Editing a nanobody against a DUF3795 domain-containing protein

A tyrosine on the target, with several binder side chains gathered against it, is the landmark of this site. The target is a DUF3795 domain-containing protein from Bacillota, possibly one domain of a longer chain, and the binder is a nanobody. All structures and binding effects here are predictions, and none has been measured.

Target sequence: MTVMKEILSKCGFRCDLCPAYSENITCDEDKKAVSEGWKRLFGFEIPPEEIECVGCHNKGNHPDNGCPVRPCAVERNIENCGFCDNFECDALKTRTGFLDDYLKKRSVDISTADYERYIVPYESRERMKSIKSKNELDNNLK

Starting nanobody: QVQLVESGGGLVQPGRSLRLSCAASGYTFDDSRKAWYRQAPGKQRELVASINSYDFLVYADSVKGRFTISRDNGKNTVYLQMNSLKPEDTAVYYCNVGYREYWGQGTQVTVSS

Backbone model:
């Protein structure tokens, strides 16, 4: 069993698990699959040629050009929002809201393949809360 | 360090039930999702059931209506109740926590007459 290292976006997404992350793209069919999957599940309209994501820590293509979190976190020079004094601000809530909306649907019939591929990478809420709480404990011990 | 210990596997006849348990120990803040995977001989590991921090439940089509995932946060334990077992459920069942990071050693479930 191969264990891939965790790579977190500024808002806590798992880039290592994200099907759009450049290291997870091997051919054009991968880009087409992600484009169609995001449209099917979330209604996103991102063409295949814009899918490949370099991650929040690198310059290059990011499929969500309107992301309010990445520019804010870069300007503040923080690793992710778990290190921000304004944790759970409106920008973060807006960025992650599409998943919250999806997970609140009552009659969702999703395959295990779609869940692992298109939901799991973006389940960041509890991870970011845990990171923030850990940072607050470390600061209090100083 | 995180340790996962599965239990509850065994040999049973078709139509019977088993309950798998996975007890987690050690330190982890990155645990909002718990899952059961299985791997039959010569096949790829597949997701059987998962439960996340939103209480969002996912089941493989082959087990819907027969298997139930649940958790006991006080015991740091996840369960898989497996009813109406079939020979095709024969596999090693693995507990997974933290989206691929932490795996148990697995517990064998064999359904055979």
């Amino acid at each position: 069993m191969t264990v891939m290292k965790e790579i977190l976006s500024k808002c806590g997404f798992r880039c290592d698990l994200c099907p759009a992350y450049s290291e997870n793209i091997t051919c054009d069919e991968d880009k087409k699959a992600v484009s169609e999957g995001w449209k099917r599940l979330f209604g996103f309209e991102i063409p295949p040629e814009e899918i490949e994501c370099v991650g929040c820590h690198n310059k290059g293509n990011h499929p969500d050009n309107g992301c309010p979190v990445r520019p804010c976190a870069v300007e503040r020079n923080i690793e992710n929002c778990g290190f921000c004094d304004n944790f759970e601000c409106d920008a973060l809530k807006t960025r992650t809201g599409f998943l919250d909306d999806y997970l609140k649907k009552r009659s969702v019939d999703i395959s295990t393949a779609d869940y692992e591929r298109y939901i799991v990478p973006y389940e960041s809420r509890e991870r970011m809360k845990s990171i923030k709480s850990k940072n607050e404990l470390d600061n209090n011990l100083k | 360090q995180v340790q996962l210990v599965e239990s509850g596997g065994g040999l049973v006849q078709p139509g019977r039930s088993l309950r798998l348990s996975c007890a987690a120990s050690g330190y982890t803040f990155d645990d909002s999702r718990k899952a059961w995977y299985r791997q039959a001989p010569g096949k790829q590991r597949e997701l059987v059931a998962s439960i996340n921090s939103y209480d969002f439940l996912v089941y493989a089509d082959s087990v819907k209506g027969r298997f139930t995932i649940s958790r006991d946060n006080g015991k740091n334990t996840v369960y898989l109740q497996m009813n109406s077992l079939k020979p095709e459920d024969t596999a090693v069942y693995y507990c997974n926590v933290g989206y691929r990071e932490y795996w148990g050693q697995g517990t064998q479930v064999t359904v055979s007459s």

Numbering runs sequentially along each chain, with no antibody scheme. At the start, the binder's Arg33, Leu47, Phe56 and Val58 surround that tyrosine, the target's Tyr115, while CDR3 reaches toward the target's Arg14, Leu17 and Val120. Each step edits the running best, initially this design, and is compared with it.

The first step is Y54F+F56I+G98Y. The binder's Tyr54 hydrogen-bonds to the target's Asp100 and Arg125, Phe56 lies against the target's Leu103, Val108, Ile110 and Tyr115, and Gly98 grazes its Arg14. With these edits installed, the binder is predicted to be far inferior. No reliable pose emerges, so the lost hydroxyl, the lost ring and the added bulk all remain suspects.

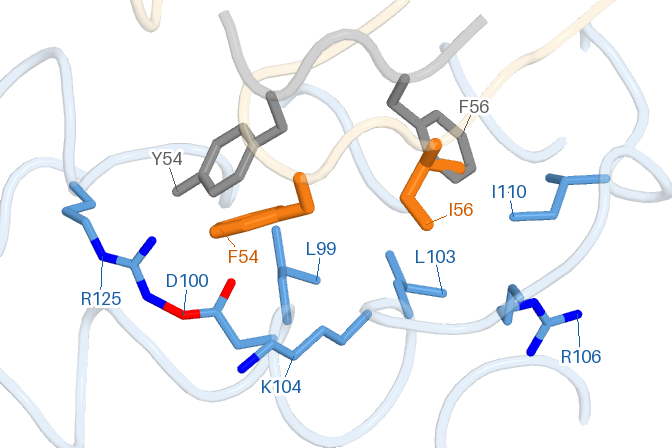
Y54F and F56I near the target's Asp100, Leu103, Ile110 and Arg125, with old side chains gray, new ones orange and target residues blue. Only one of the repeated predictions is pictured each time, with dashes for its possible hydrogen bonds; the text counts only contacts that most of the models share.

Next comes T28D+N52R+R100G. In the binder, Thr28 has no lasting contact, Asn52 hydrogen-bonds to the target's Glu123, and Arg100 rests on the target's Leu17. The predicted effect on binding is strongly negative. The complex cannot be placed with confidence, and no single edit can be blamed.

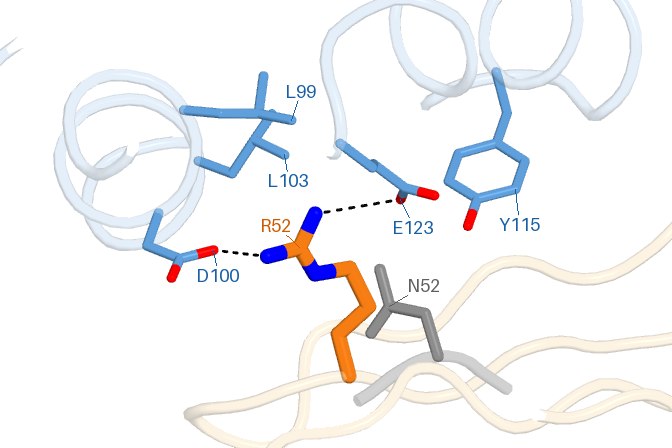
N52R near the target's Asp100, Leu103, Tyr115 and Glu123.

S32Y replaces a CDR1 serine that makes no steady contact with the target. When you put it into the binder, predicted affinity falls sharply. There is no dependable pose to inspect; a large ring may crowd the loop, but the contacts offer no explanation.

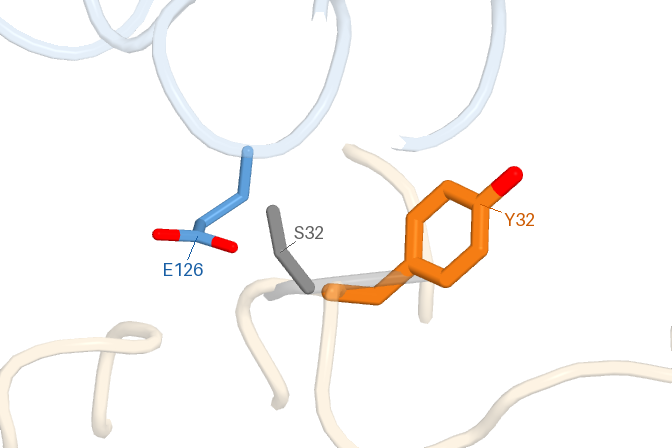
S32Y near the target's Glu126.

D30E+Y54P+R100Q changes the binder's Asp30, which is free of the target, along with Tyr54 and Arg100, whose contacts are as before. The variant is expected to be less able to bind, and its pose is uncertain. Proline removes the tyrosine's hydrogen bonds and constrains CDR2, though its share of the loss is unknown.

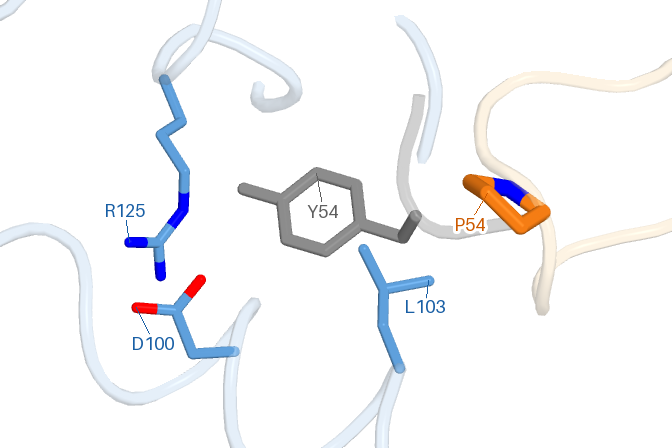
Y54P, laid onto the earlier design's pose, near the target's Asp100, Leu103 and Arg125.

R100H, on its own, changes the CDR3 arginine lying against the target's Leu17. With it installed, the binder is predicted to be far superior, and it becomes the running best. His100 hydrogen-bonds to the target's Glu116, and the binder's Arg33 gains a salt bridge to that glutamate and a backbone hydrogen bond to the target's Glu126. The binder's Asn52 and Glu101 let go of the target's Glu123 and Arg14, respectively. A compact polar ring probably fits here better than a long cation, especially with the target's Arg14 nearby.

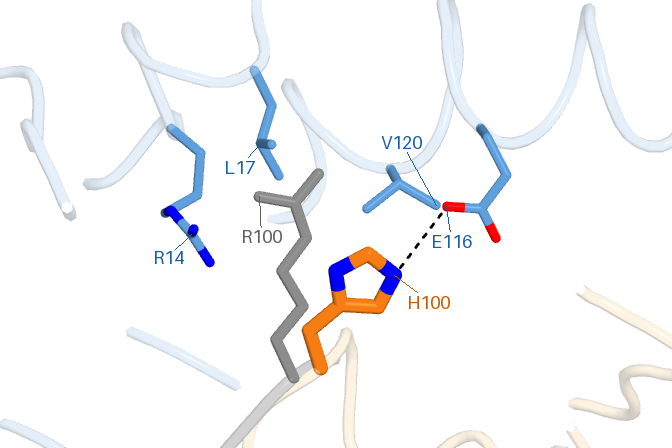
R100H, with the old binder laid onto the new pose, near the target's Arg14, Leu17, Glu116 and Val120.

R33H alters the binder arginine now linked to the target's Glu116 and Glu126. Its modelled effect on binding is strongly negative. His33 keeps the backbone bond to Glu126 and hydrogen-bonds to the target's Tyr115, but the salt bridge is gone. In this background, the acidic surface seems to need that positive charge.

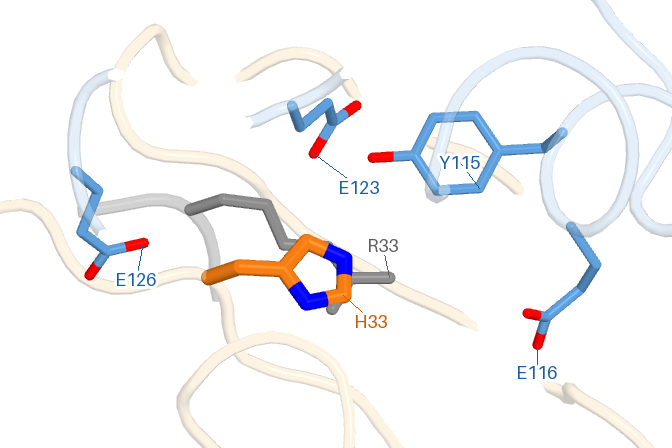
R33H among the target's Tyr115, Glu116, Glu123 and Glu126.

S50Y+S53E+Y54Q reworks CDR2, where Ser50 hydrogen-bonds to the target's Tyr115, Ser53 has no stable partner, and Tyr54 now leans on the target's Lys104. When you put these into the binder, computed affinity drops steeply, and no trustworthy pose remains. A tyrosine at binder position 50 could collide with Tyr115, although this step cannot separate the edits.

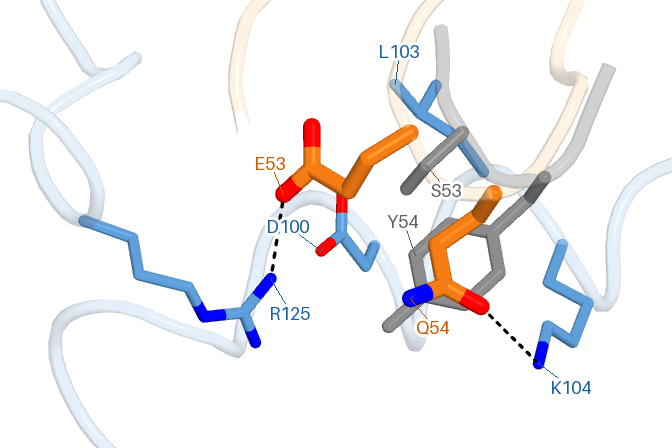
Y54Q and S53E near the target's Asp100, Leu103, Lys104 and Arg125.

E101D shortens a CDR3 glutamate that currently holds no steady contact. The variant is predicted to be less able to bind the target. Asp101 forms a salt bridge with the target's Arg14 but also approaches its negatively charged Glu6. Repulsion may offset the attraction in this pose, though the contacts do not settle it.

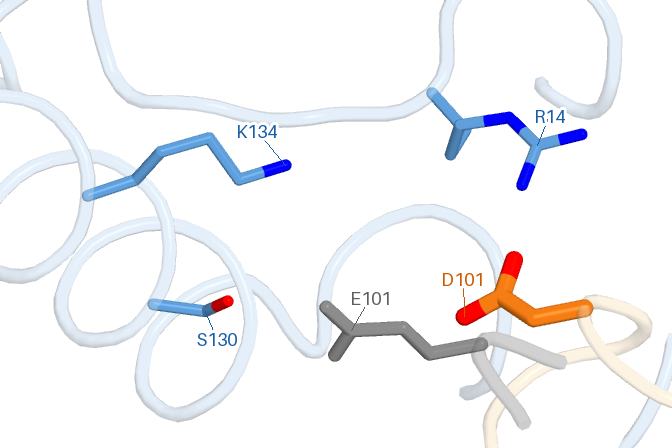
E101D near the target's Arg14, Ser130 and Lys134.

N52R+Y54D+H100G replaces the binder's Asn52, which grazes the target's Leu103, Tyr54, which rests on its Lys104, and His100, which bonds to its Glu116. With these installed, the binder is expected to be far inferior. Arg52 forms salt bridges with the target's Asp100 and Glu123, but Asp54 sits close to that same aspartate, and Gly100 makes no lasting contact. The new bridges apparently cannot make up for the other changes.

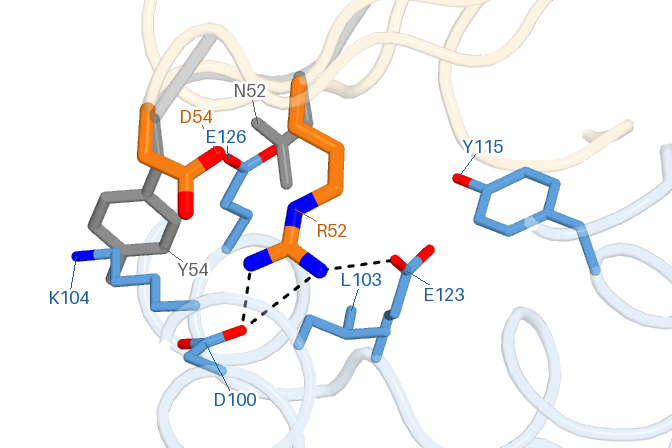
Y54D and N52R, with the old binder laid onto the new pose, near the target's Asp100, Leu103, Lys104 and Glu123.

F56R swaps out the binder ring nestled against the target's Leu103, Ile110 and Tyr115. The predicted effect on binding is strongly negative, with no credible pose. The likely reason is that this greasy patch suits a hydrophobic ring and offers little to a charged group.

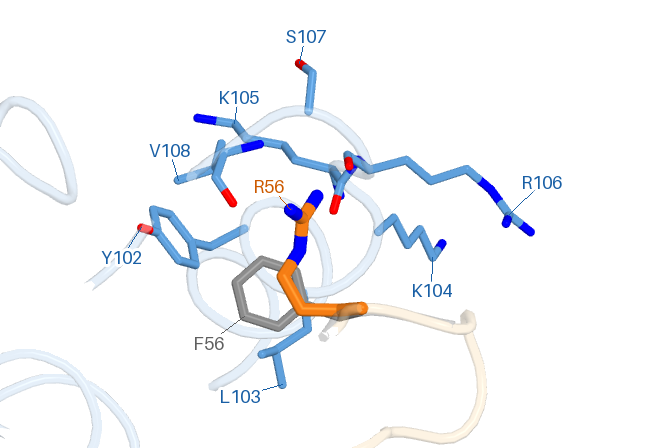
F56R, laid onto the earlier design's pose, near the target's Tyr102, Leu103, Lys104 and Val108.

F29L+R33H+N52R involves the binder's Phe29, which has no steady contact, Arg33, tied to the target's Glu116 and Glu126, and Asn52, brushing its Leu103. When you put these in, predicted affinity roughly holds, and the running best is unchanged. His33 sits against and hydrogen-bonds to the target's Tyr115, Arg52 forms a salt bridge with its Glu123, and Leu29 stays out of contact. The binder's His100 loses its bond to Glu116. Since R33H alone was costly, Arg52 may be replacing the missing positive charge.

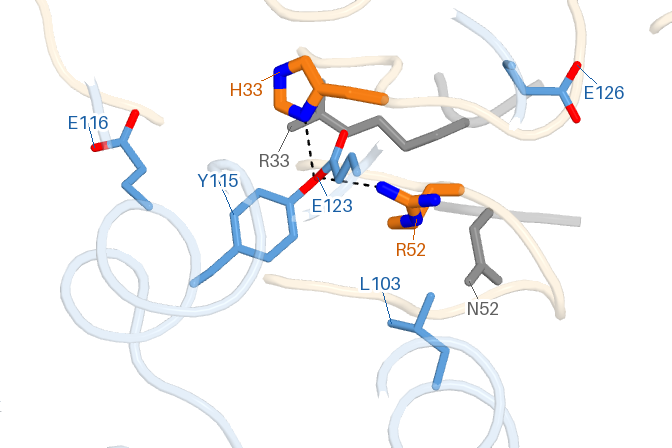
R33H and N52R among the target's Leu103, Tyr115, Glu116 and Glu123.

D31N+N52R+Y54D changes the binder's Asp31, which skims the target's Glu126, together with Asn52 and Tyr54, still beside the target's Leu103 and Lys104. The variant is predicted to be better able to bind, and all three edits are carried forward. Arg52 bridges the target's Asp100 and Glu123 and lies against Leu103, while Asn31 and Asp54 touch little or nothing. In CDR3, His100 settles on the target's Leu17 and Glu101 regains Arg14. Arginine between two acids is a plausible source of the gain, though it is not isolated. The same CDR2 pair fared badly alongside H100G, which suggests that keeping the histidine matters.

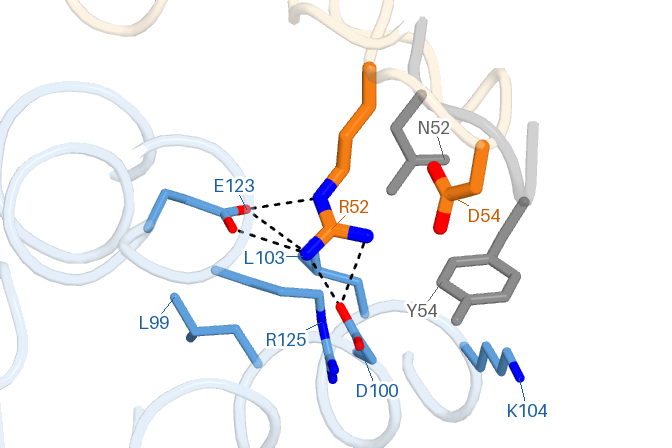
N52R and Y54D near the target's Asp100, Leu103, Lys104, Glu123 and Arg125.

Y27Q replaces a CDR1 tyrosine with no lasting target contact. With it installed, the binder is computed to be far inferior. Gln27 also stays clear of the target, yet the binder's Glu101 loses its salt bridge to the target's Arg14. Direct contacts do not account for this; the ring may support the nanobody's own loops.

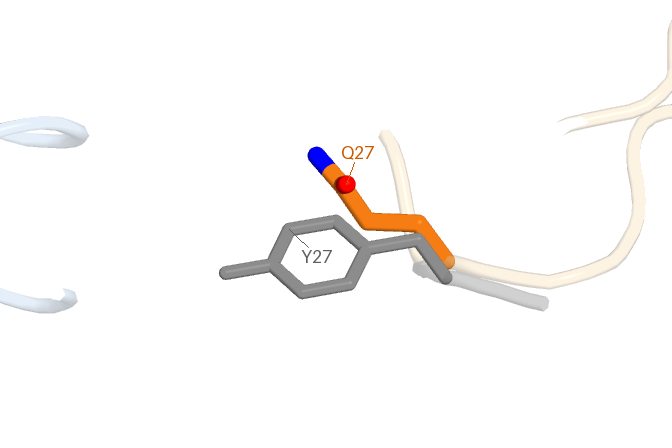
Y27Q, with no target residue close enough to be drawn.

In R33H+Y59L+E101D, the binder's Arg33 starts out linked to the target's Glu116 and Glu126, Tyr59 just reaches its Thr112, and Glu101 pairs with its Arg14 and Arg127 near Glu6. The predicted effect on binding is positive, and this becomes the running best. His33 hydrogen-bonds to and rests on the target's Tyr115, keeping the backbone bond to Glu126, while Leu59 remains marginal. Asp101 keeps both salt bridges, still near Glu6, and presses against Arg127, which gains a backbone hydrogen bond with the binder's Tyr99. R33H and E101D each hurt alone in an earlier background. Arg52 may now supply the needed charge, and the shorter acid may draw CDR3 closer, but no edit can be credited individually.

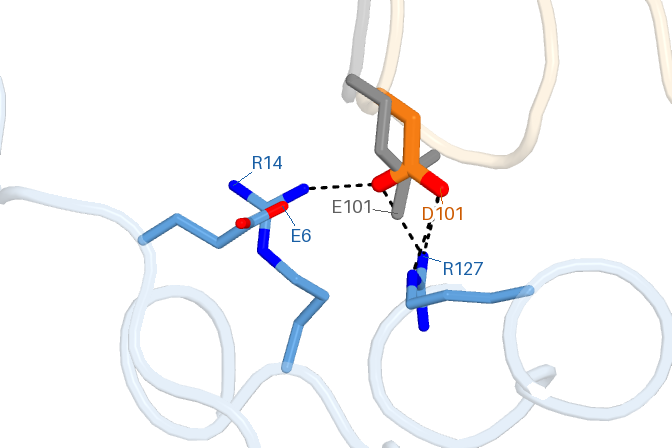
E101D near the target's Glu6, Arg14 and Arg127.

S50L enlarges a binder serine that now only brushes the target's Tyr115. When you put it in, modelled affinity falls sharply. Leu50 does contact the tyrosine, but the binder's His33 loses its hydrogen bonds to the target's Tyr115 and Glu126. The extra bulk probably disturbs a better arrangement, in keeping with the poor result of the variant containing S50Y.

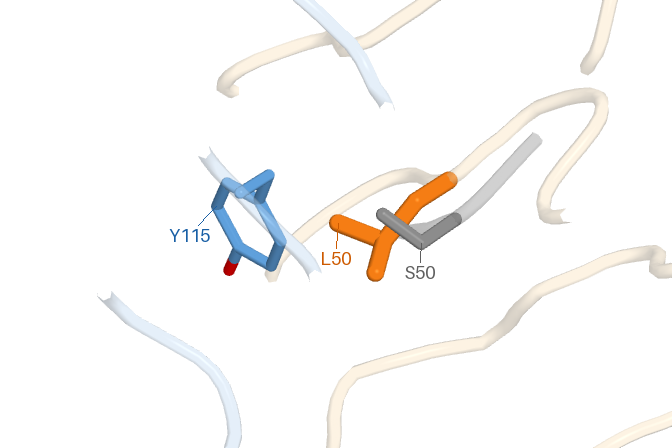
S50L beside the target's Tyr115.

H100G removes the binder ring that lies against the target's Leu17 and Glu116 and hydrogen-bonds to the latter. The variant is expected to be far less able to bind. Gly100 makes no steady contact, and the binder's Tyr99 loses its backbone bond to the target's Arg127. This single edit supports the view that the histidine anchors CDR3, and it may explain part of the earlier losses involving glycine here.

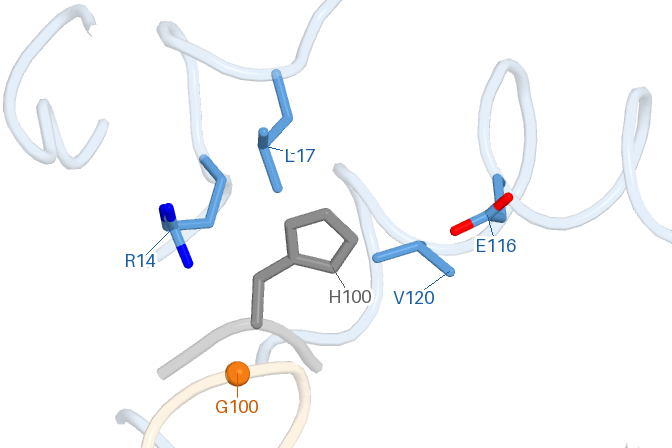
H100G near the target's Arg14, Leu17, Glu116 and Val120.

The best design overall carries D31N+R33H+N52R+Y54D+Y59L+R100H+E101D. It is predicted to bind far better than the start, with a confidently modelled interface.

Final nanobody: QVQLVESGGGLVQPGRSLRLSCAASGYTFDNSHKAWYRQAPGKQRELVASIRSDDFLVLADSVKGRFTISRDNGKNTVYLQMNSLKPEDTAVYYCNVGYHDYWGQGTQVTVSS

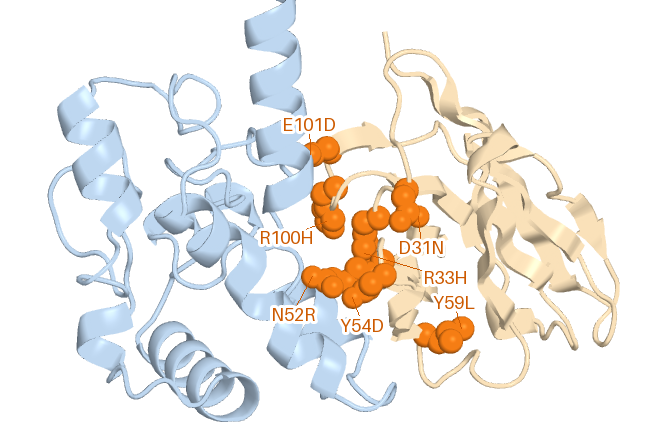
The final complex, with the target pale blue, the binder pale orange, and side chains that differ from the start as orange spheres.

The predictions favor a binder that covers the target's Leu103, Ile110, Thr112 and Tyr115 with hydrophobic side chains, here Leu47, Phe56 and Val58, and leaves binder position 50 small. The clearest preference is for histidine at binder position 100, against the target's Leu17 and Glu116, with the binder's Tyr37 also bonding to that glutamate. Arginine at binder position 52 suits the target's Asp100 and Glu123, and histidine at 33 suits its Tyr115, but has been tolerated only with that arginine present. In CDR3, Tyr99 covers the target's Val120 and Glu123, and an acid at 101 meets its Arg14 and Arg127, the preferred length depending on the background.

The predictions argue against glycine at binder position 100, arginine at 56, bulk at 50, tyrosine at 32, and glutamine in place of Tyr27. They also caution against counting on a new salt bridge or hydrophobic contact without checking what its neighbors lose.